Substitutions in a minibinder against a chalcone isomerase-like protein

The target is a chalcone isomerase-like protein from Chromobacteriaceae, possibly a single domain of it.

Target sequence: MAASAEINDGESFERQQYIDHQTVTLHGVGKRTFLFFDIYAAGFYGNVPPAENKFVLAKMAPCMIELHLLRTVSANELMHTLSGAFRRNSSEKTLLALANKIQALQGMIERTGTLNTGDIVQISFNGKGTAIALNGKPLGPLIDGYSFAEMIFAIWLGDNPIDTALKQHLLYG

Starting binder sequence: MTVKELIETVESEMFENADKLKNHPFAEELDDKFFDIAVELESLKADRKPDKDKLEIILEKFEEARKLIQ

Predicted complex (target, then binder):
Amino acid sequence: MAASAEINDGESFERQQYIDHQTVTLHGVGKRTFLFFDIYAAGFYGNVPPAENKFVLAKMAPCMIELHLLRTVSANELMHTLSGAFRRNSSEKTLLALANKIQALQGMIERTGTLNTGDIVQISFNGKGTAIALNGKPLGPLIDGYSFAEMIFAIWLGDNPIDTALKQHLLYG
Amino acid sequence: MTVKELIETVESEMFENADKLKNHPFAEELDDKFFDIAVELESLKADRKPDKDKLEIILEKFEEARKLIQ
Repeated sequence: MAASAEINDGESFERQQYIDHQTVTLHGVGKRTFLFFDIYAAGFYGNVPPAENKFVLAKMAPCMIELHLLRTVSANELMHTLSGAFRRNSSEKTLLALANKIQALQGMIERTGTLNTGDIVQISFNGKGTAIALNGKPLGPLIDGYSFAEMIFAIWLGDNPIDTALKQHLLYG
Repeated sequence: MTVKELIETVESEMFENADKLKNHPFAEELDDKFFDIAVELESLKADRKPDKDKLEIILEKFEEARKLIQ
């Protein structure tokens, strides 16, 4: 039985989540810290092939990263963080190719505004597109395409993740 | 001093002051200022060619925060 994992300060993650009525199982949890800031707890739901040392979205889908916010994050701070994370893991050619989809994401963030402590963000890939939900409510339509999903999940699971210790906890329990 | 070294200096100083913020009269304001600075520094570190104007704005923000600590 996969346990509900508890991160400090009482954050807990359900053992299972649902993507288009398919069950995905919690694989690992960790906390995103930066300097002395606790920003969010994160959980990864999906299949992690034992033979892979790399994030391979096609073999891990359907999958979800669920974030539990531990502090307030403004839309502007979120945009700065995402922009940097995209540049760390994607070439400029790739970012230009995905510009319209990145703009769709930016629009979702701008309409949402500030994220608050206790907010739950779910980012899921169903095999065709990426869904983003805040507290169970979709922030917009699916953002289609494998390349966009790969760019998004690489933030946490890519070769240059936002937090190396978090990546380890998400992929290796 | 390089841009990278300046960034690392600011980050080190914020880290060294982290415990002092907990009981500081301006703890909430300082936490918000430090977080904003930290986010902007991470974004700058991801740039292939760091924008000098952005760095100067960040350094000004940090100087103001430093005065508030004192």

None of these binders has been made or tested, so all structures and effects on binding are predictions.

The predicted effect of E11->L on affinity is beneficial. Both side chains, on binder helix 1, rest against target L35, and leucine probably suits that nonpolar neighbor better than a charged glutamate does. Elsewhere, binder S43 gains a hydrogen bond to the backbone of target H80, while binder F34 loses its packing against target F36 and F37. This candidate becomes the baseline.

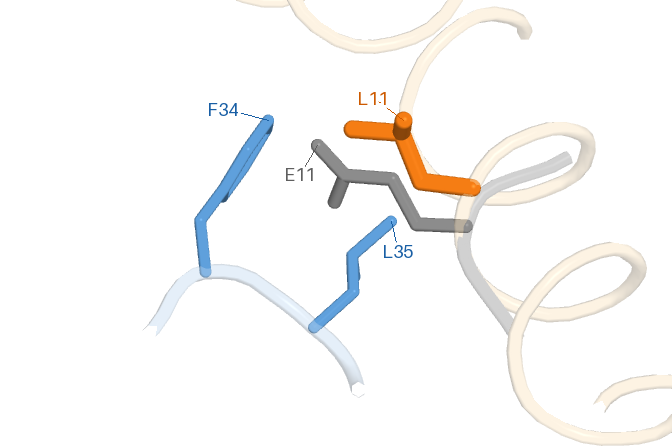
E11->L is shown near target F34 and L35, with the old side chain in gray, the new one in orange and target residues in blue. Dashes in these pictures mark polar contacts in a single prediction; the description keeps to bonds found in a majority of the models.

With L11->E + F34->L + D36->S, predicted binding weakens. The restored glutamate has no lasting contact with target L35. On helix 2, binder position 34 only grazes target F37 with either side chain, and S36 removes a like charge near target E77 but gives up the packing there. Binder D31, S43 and A46 also lose contacts. Undoing L11 plausibly contributes, although the three effects are not separated. The baseline stands.

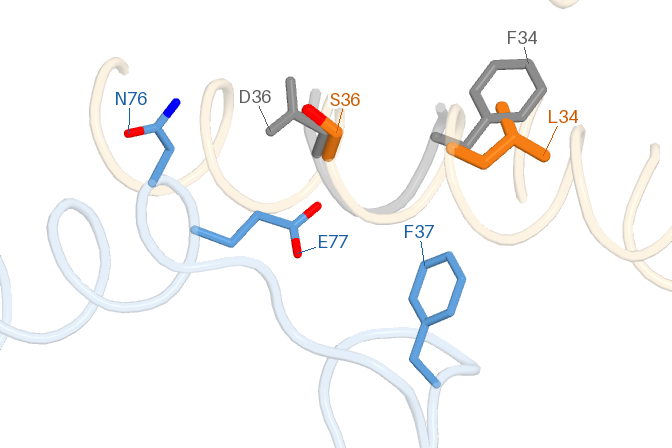
D36->S and F34->L are shown with target F37, N76 and E77.

F35->Q leaves the design a far weaker binder in the prediction. Binder F35, on helix 2, lies against target F37, I39, R71 and E77, whereas the glutamine variant cannot be placed reliably on the target. A flexible polar amide is probably a poor replacement for the broad nonpolar ring, and F35 is kept.

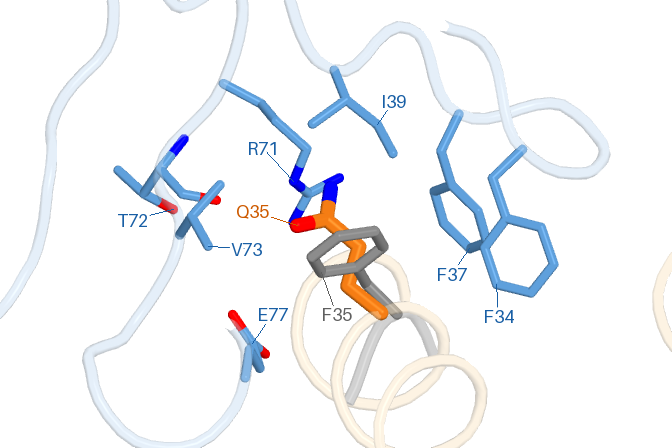
F35->Q is overlaid on the earlier pose, among target F37, I39, R71 and E77.

F15->N, when placed in the baseline, shifts predicted binding favorably. The phenylalanine on helix 1 packs against target L35 and F36, which the smaller asparagine only brushes. Reduced contact does not explain the gain. N15 is carried forward.

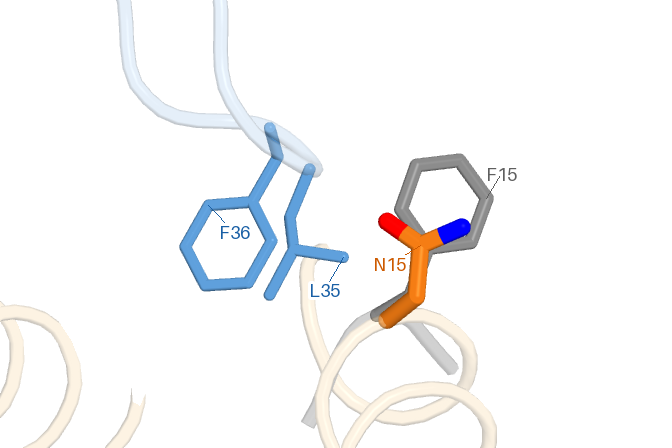
F15->N is shown beside target L35 and F36.

The expected effect of A18->Q + D31->G + F35->L on affinity is strongly detrimental. In the baseline, binder A18 touches target F36, binder D31 packs against target F37 and forms a salt bridge with R71, and binder F35 sits alongside. The candidate has no dependable bound arrangement and is dropped. Added bulk, a lost charge or the missing ring could each be responsible.

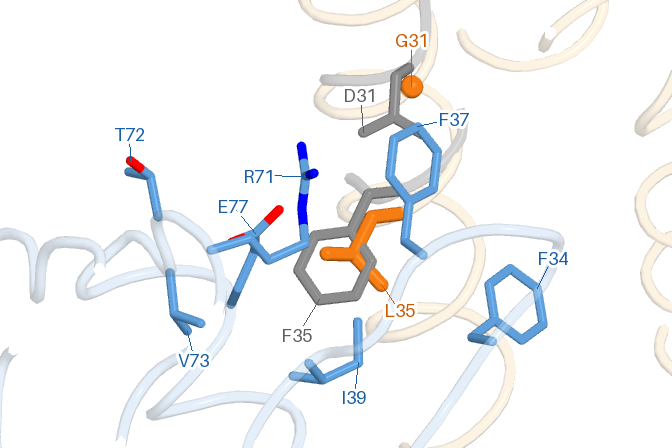
F35->L and D31->G are shown with target F37, I39, R71 and E77.

With A18->E, modelled binding weakens sharply. The alanine on helix 1 meets target F36, but the variant's position is too uncertain to assign contacts. In this baseline, a larger, charged side chain may be hard to accommodate beside the aromatic ring. The substitution is not adopted.

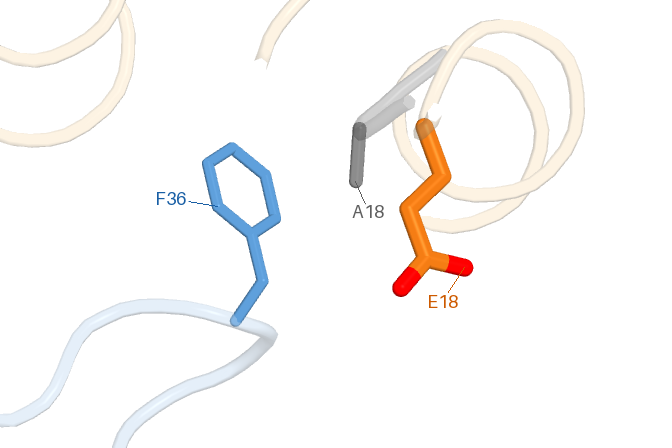
A18->E is overlaid on the earlier pose, next to target F36.

M14->I makes the design a stronger predicted binder. Methionine on helix 1 contacts target F36, while isoleucine engages the flanking L35 and F37. Binder N15 now packs against target L35 and hydrogen bonds to the backbone of F36, suggesting that the branched side chain seats the helix better against this loop. The candidate becomes the baseline.

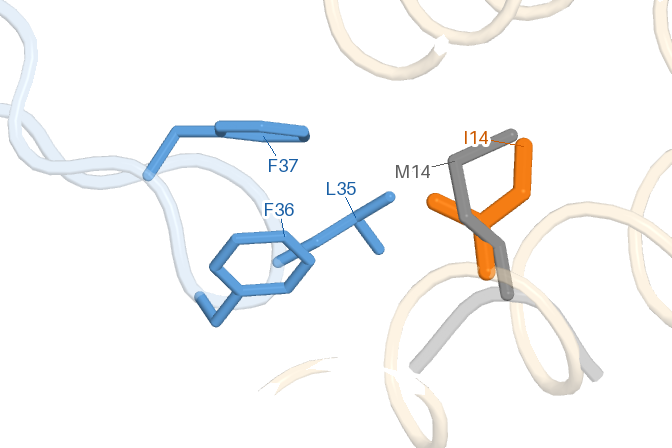
M14->I is shown with target L35, F36 and F37.

A18->E + N23->Q + E40->Q, when introduced into the baseline, shifts computed binding favorably. Binder E18 rests on target F36 as alanine did, while binder L21 loses its packing on that ring. Before and after, binder position 23 has no stable contact and position 40 only skims target H80. The contacts do not explain why E18 is now tolerated; I14 or the accompanying substitutions may alter its setting. All three are retained.

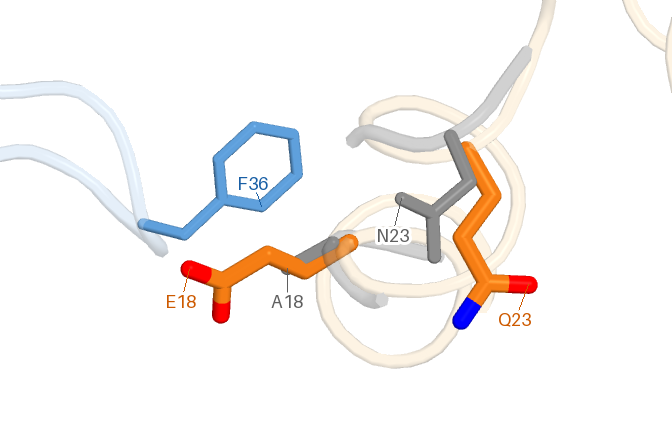
A18->E and N23->Q are shown with target F36.

The modelled effect of L21->V + K45->H + D47->E on affinity is beneficial. V21 restores packing against target F36, and H45 on helix 2 lightly touches target R88, where lysine made no stable contact. In the following loop, E47 gives up the salt bridge that D47 made with target R87. Binder R48 meanwhile pairs with target E92, and binder A46 packs against target R88. No single substitution can be credited, and all three enter the baseline.

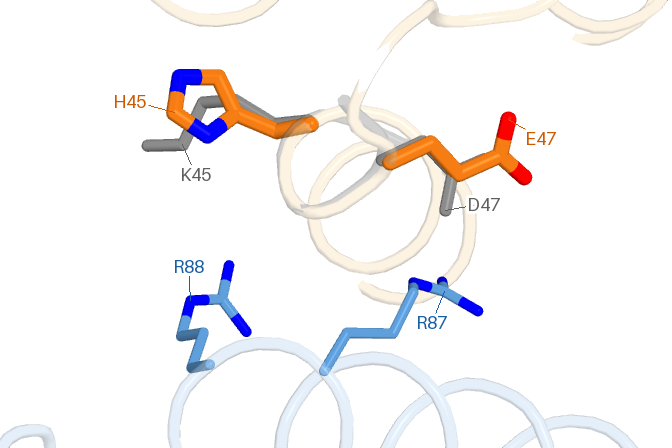
D47->E and K45->H are shown near target R87 and R88.

With L11->R + F35->A + A38->Y, predicted binding weakens greatly, and no reliable complex emerges. The substitutions put a charge where leucine met target L35, remove the ring at binder position 35, and add bulk where alanine met target F34. Any of these could disrupt the fit, and the baseline is unchanged.

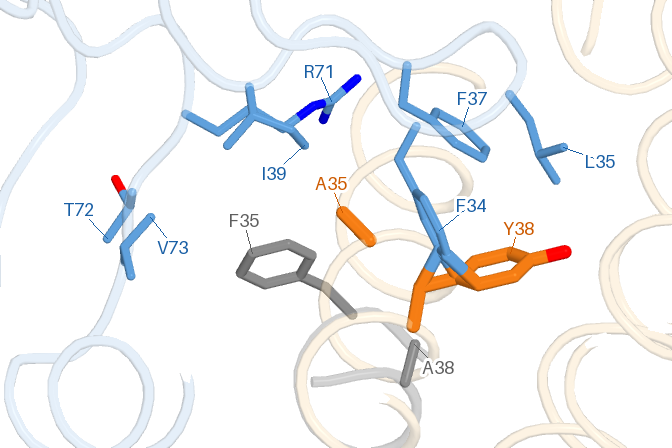
F35->A and A38->Y are shown with target F34, F37, I39 and R71.

F35->E is predicted to leave a far weaker binder. The packing against target F37, I39, R71 and E77 gives way to an uncertain placement. Glutamate could in principle pair with target R71, but it lacks the ring's nonpolar surface, as glutamine does, and may also repel target E77. F35 stays.

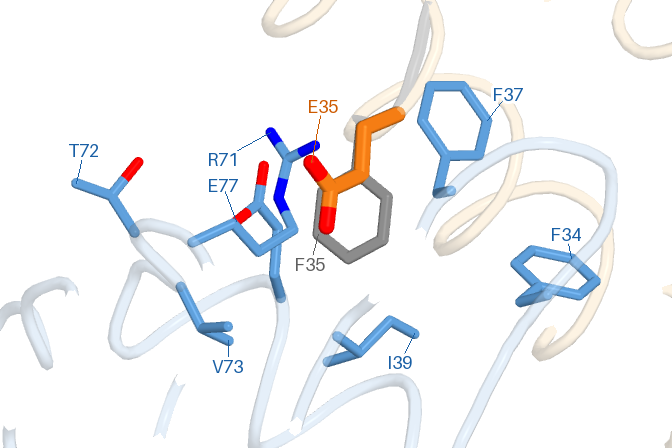
F35->E is overlaid on the earlier pose, among target F37, I39, R71 and E77.

S43->E, when placed in the baseline, leaves predicted binding about where it was. The serine on helix 2 touches target H80 and hydrogen bonds to its backbone. Glutamate packs against and hydrogen bonds to both target H80 and S83, and binder V39 also reaches H80, but binder R48 loses its salt bridge to target E92. The new contacts bring no net gain, so S43 remains.

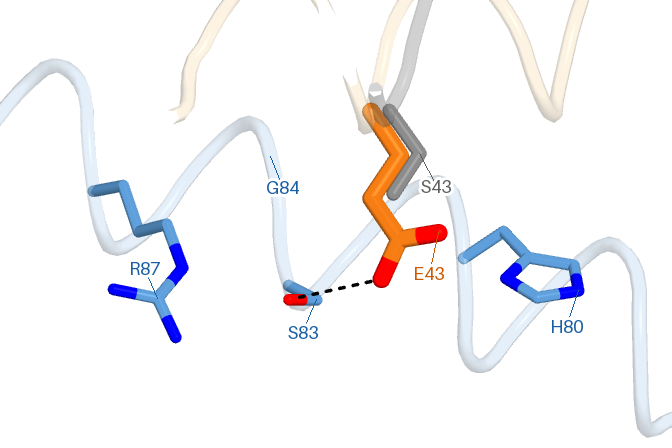
S43->E is shown with target H80, S83, G84 and R87.

Little effect on affinity is expected from V3->T + D32->A + L68->I. Binder positions 3 and 68, on helices 1 and 3, make no lasting target contact in either form. A32 on helix 2 trades the salt bridge with target R71 for glancing contact with R71 and E77, and the bridge from binder R48 to target E92 also disappears. Both bridges seem dispensable, but the baseline is kept.

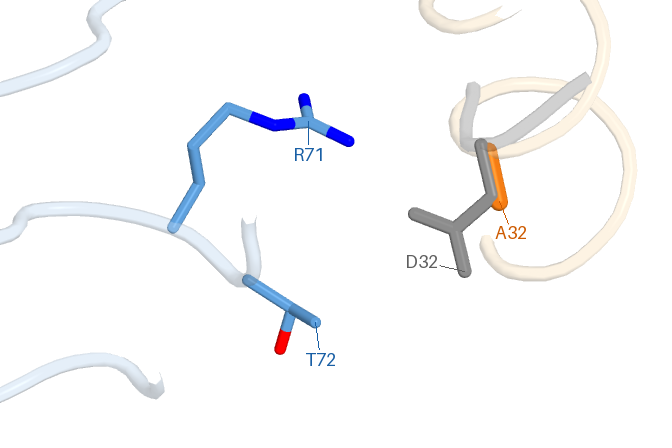
D32->A is shown beside target R71 and T72.

With N15->L, computed binding holds roughly steady. Leucine packs against target L35 and F36 but lacks asparagine's hydrogen bond to the F36 backbone, and the salt bridge of binder R48 is again lost. Nonpolar contact may compensate for the hydrogen bond. N15 stays in the baseline.

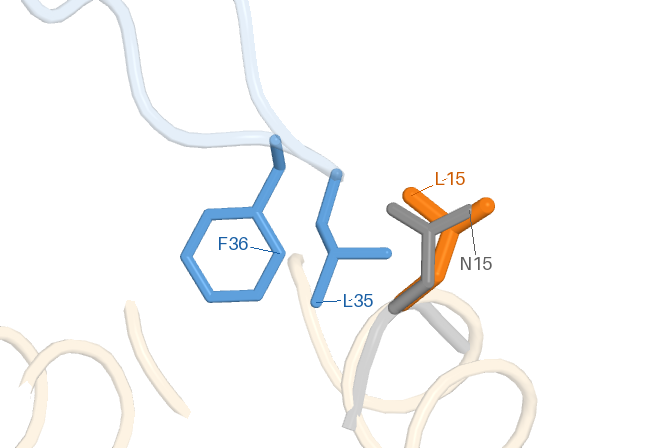
N15->L is shown beside target L35 and F36.

D32->G leaves an about equally good binder in the prediction. Glycine forfeits the salt bridge and hardly reaches target R71. This single substitution supports the inference that the bridge adds little, perhaps because binder D31 pairs with the same arginine. The baseline retains D32.

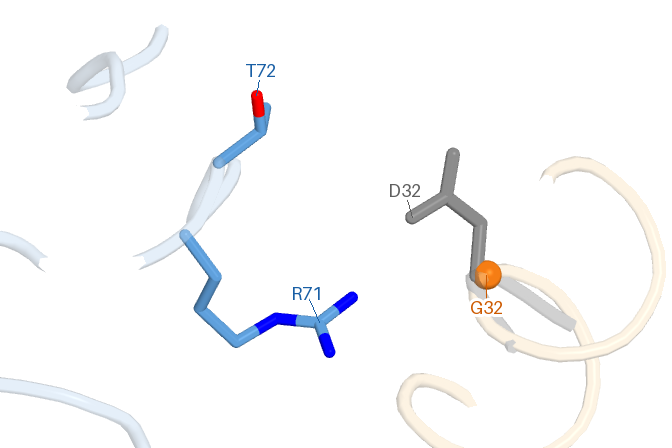
D32->G is shown beside target R71 and T72.

I14->N, when placed in the baseline, shifts predicted binding very unfavorably. Asparagine keeps the contact with target L35 but loses F37, and the distant contacts of binder A46 with target R88 and binder R48 with target E92 also go. A polar amide probably fits poorly between these nonpolar target residues, and I14 is kept.

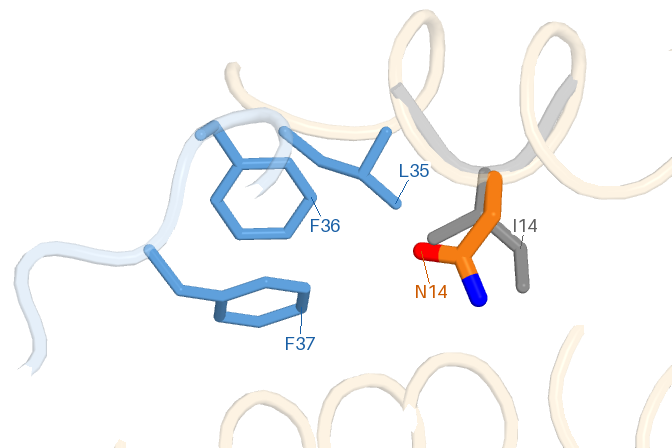
I14->N is shown with target L35, F36 and F37.

The best design carries E11->L + M14->I + F15->N + A18->E + L21->V + N23->Q + E40->Q + K45->H + D47->E. It is predicted to bind far better than the starting design, and its interface is modelled with confidence.

Final binder sequence: MTVKELIETVLSEINENEDKVKQHPFAEELDDKFFDIAVQLESLHAERKPDKDKLEIILEKFEEARKLIQ

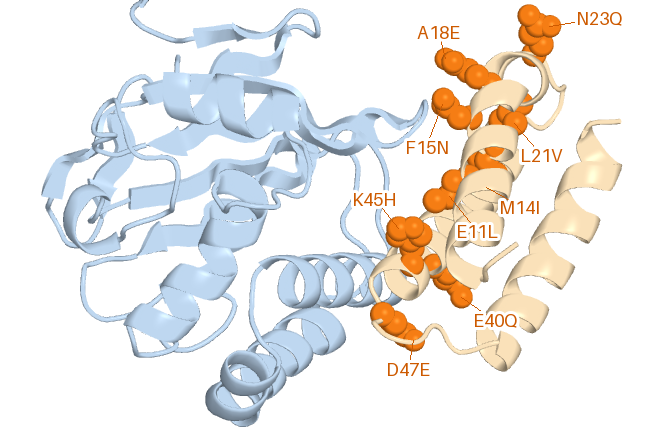
The final complex is shown with the target in pale blue, the binder in pale orange and side chains that differ from the start as orange spheres.

The predictions favor a binder that covers the target's hydrophobic stretch from F34 to F37 with well-fitted nonpolar side chains. The clearest preferences are phenylalanine at binder position 35, against target F37, I39, R71 and E77, and isoleucine at position 14, against target L35 and F37. Polar replacements are best avoided at both, and every candidate lacking F35 fares far worse. Leucine is favored over glutamate at position 11. Position 15 does better with asparagine than with phenylalanine, and accepts leucine about equally.

Around this core, the favored design places binder E18 and V21 against target F36, although E18 is tolerated only in the later sequence context. It also keeps binder D31 paired with target R71 and the small binder A38 against target F34, though neither is varied alone. The predictions are much less sensitive to the salt bridges of binder D32 and R48, or to extra hydrogen bonds at position 43, so they favor preserving the nonpolar core over adding polar contacts at its edge.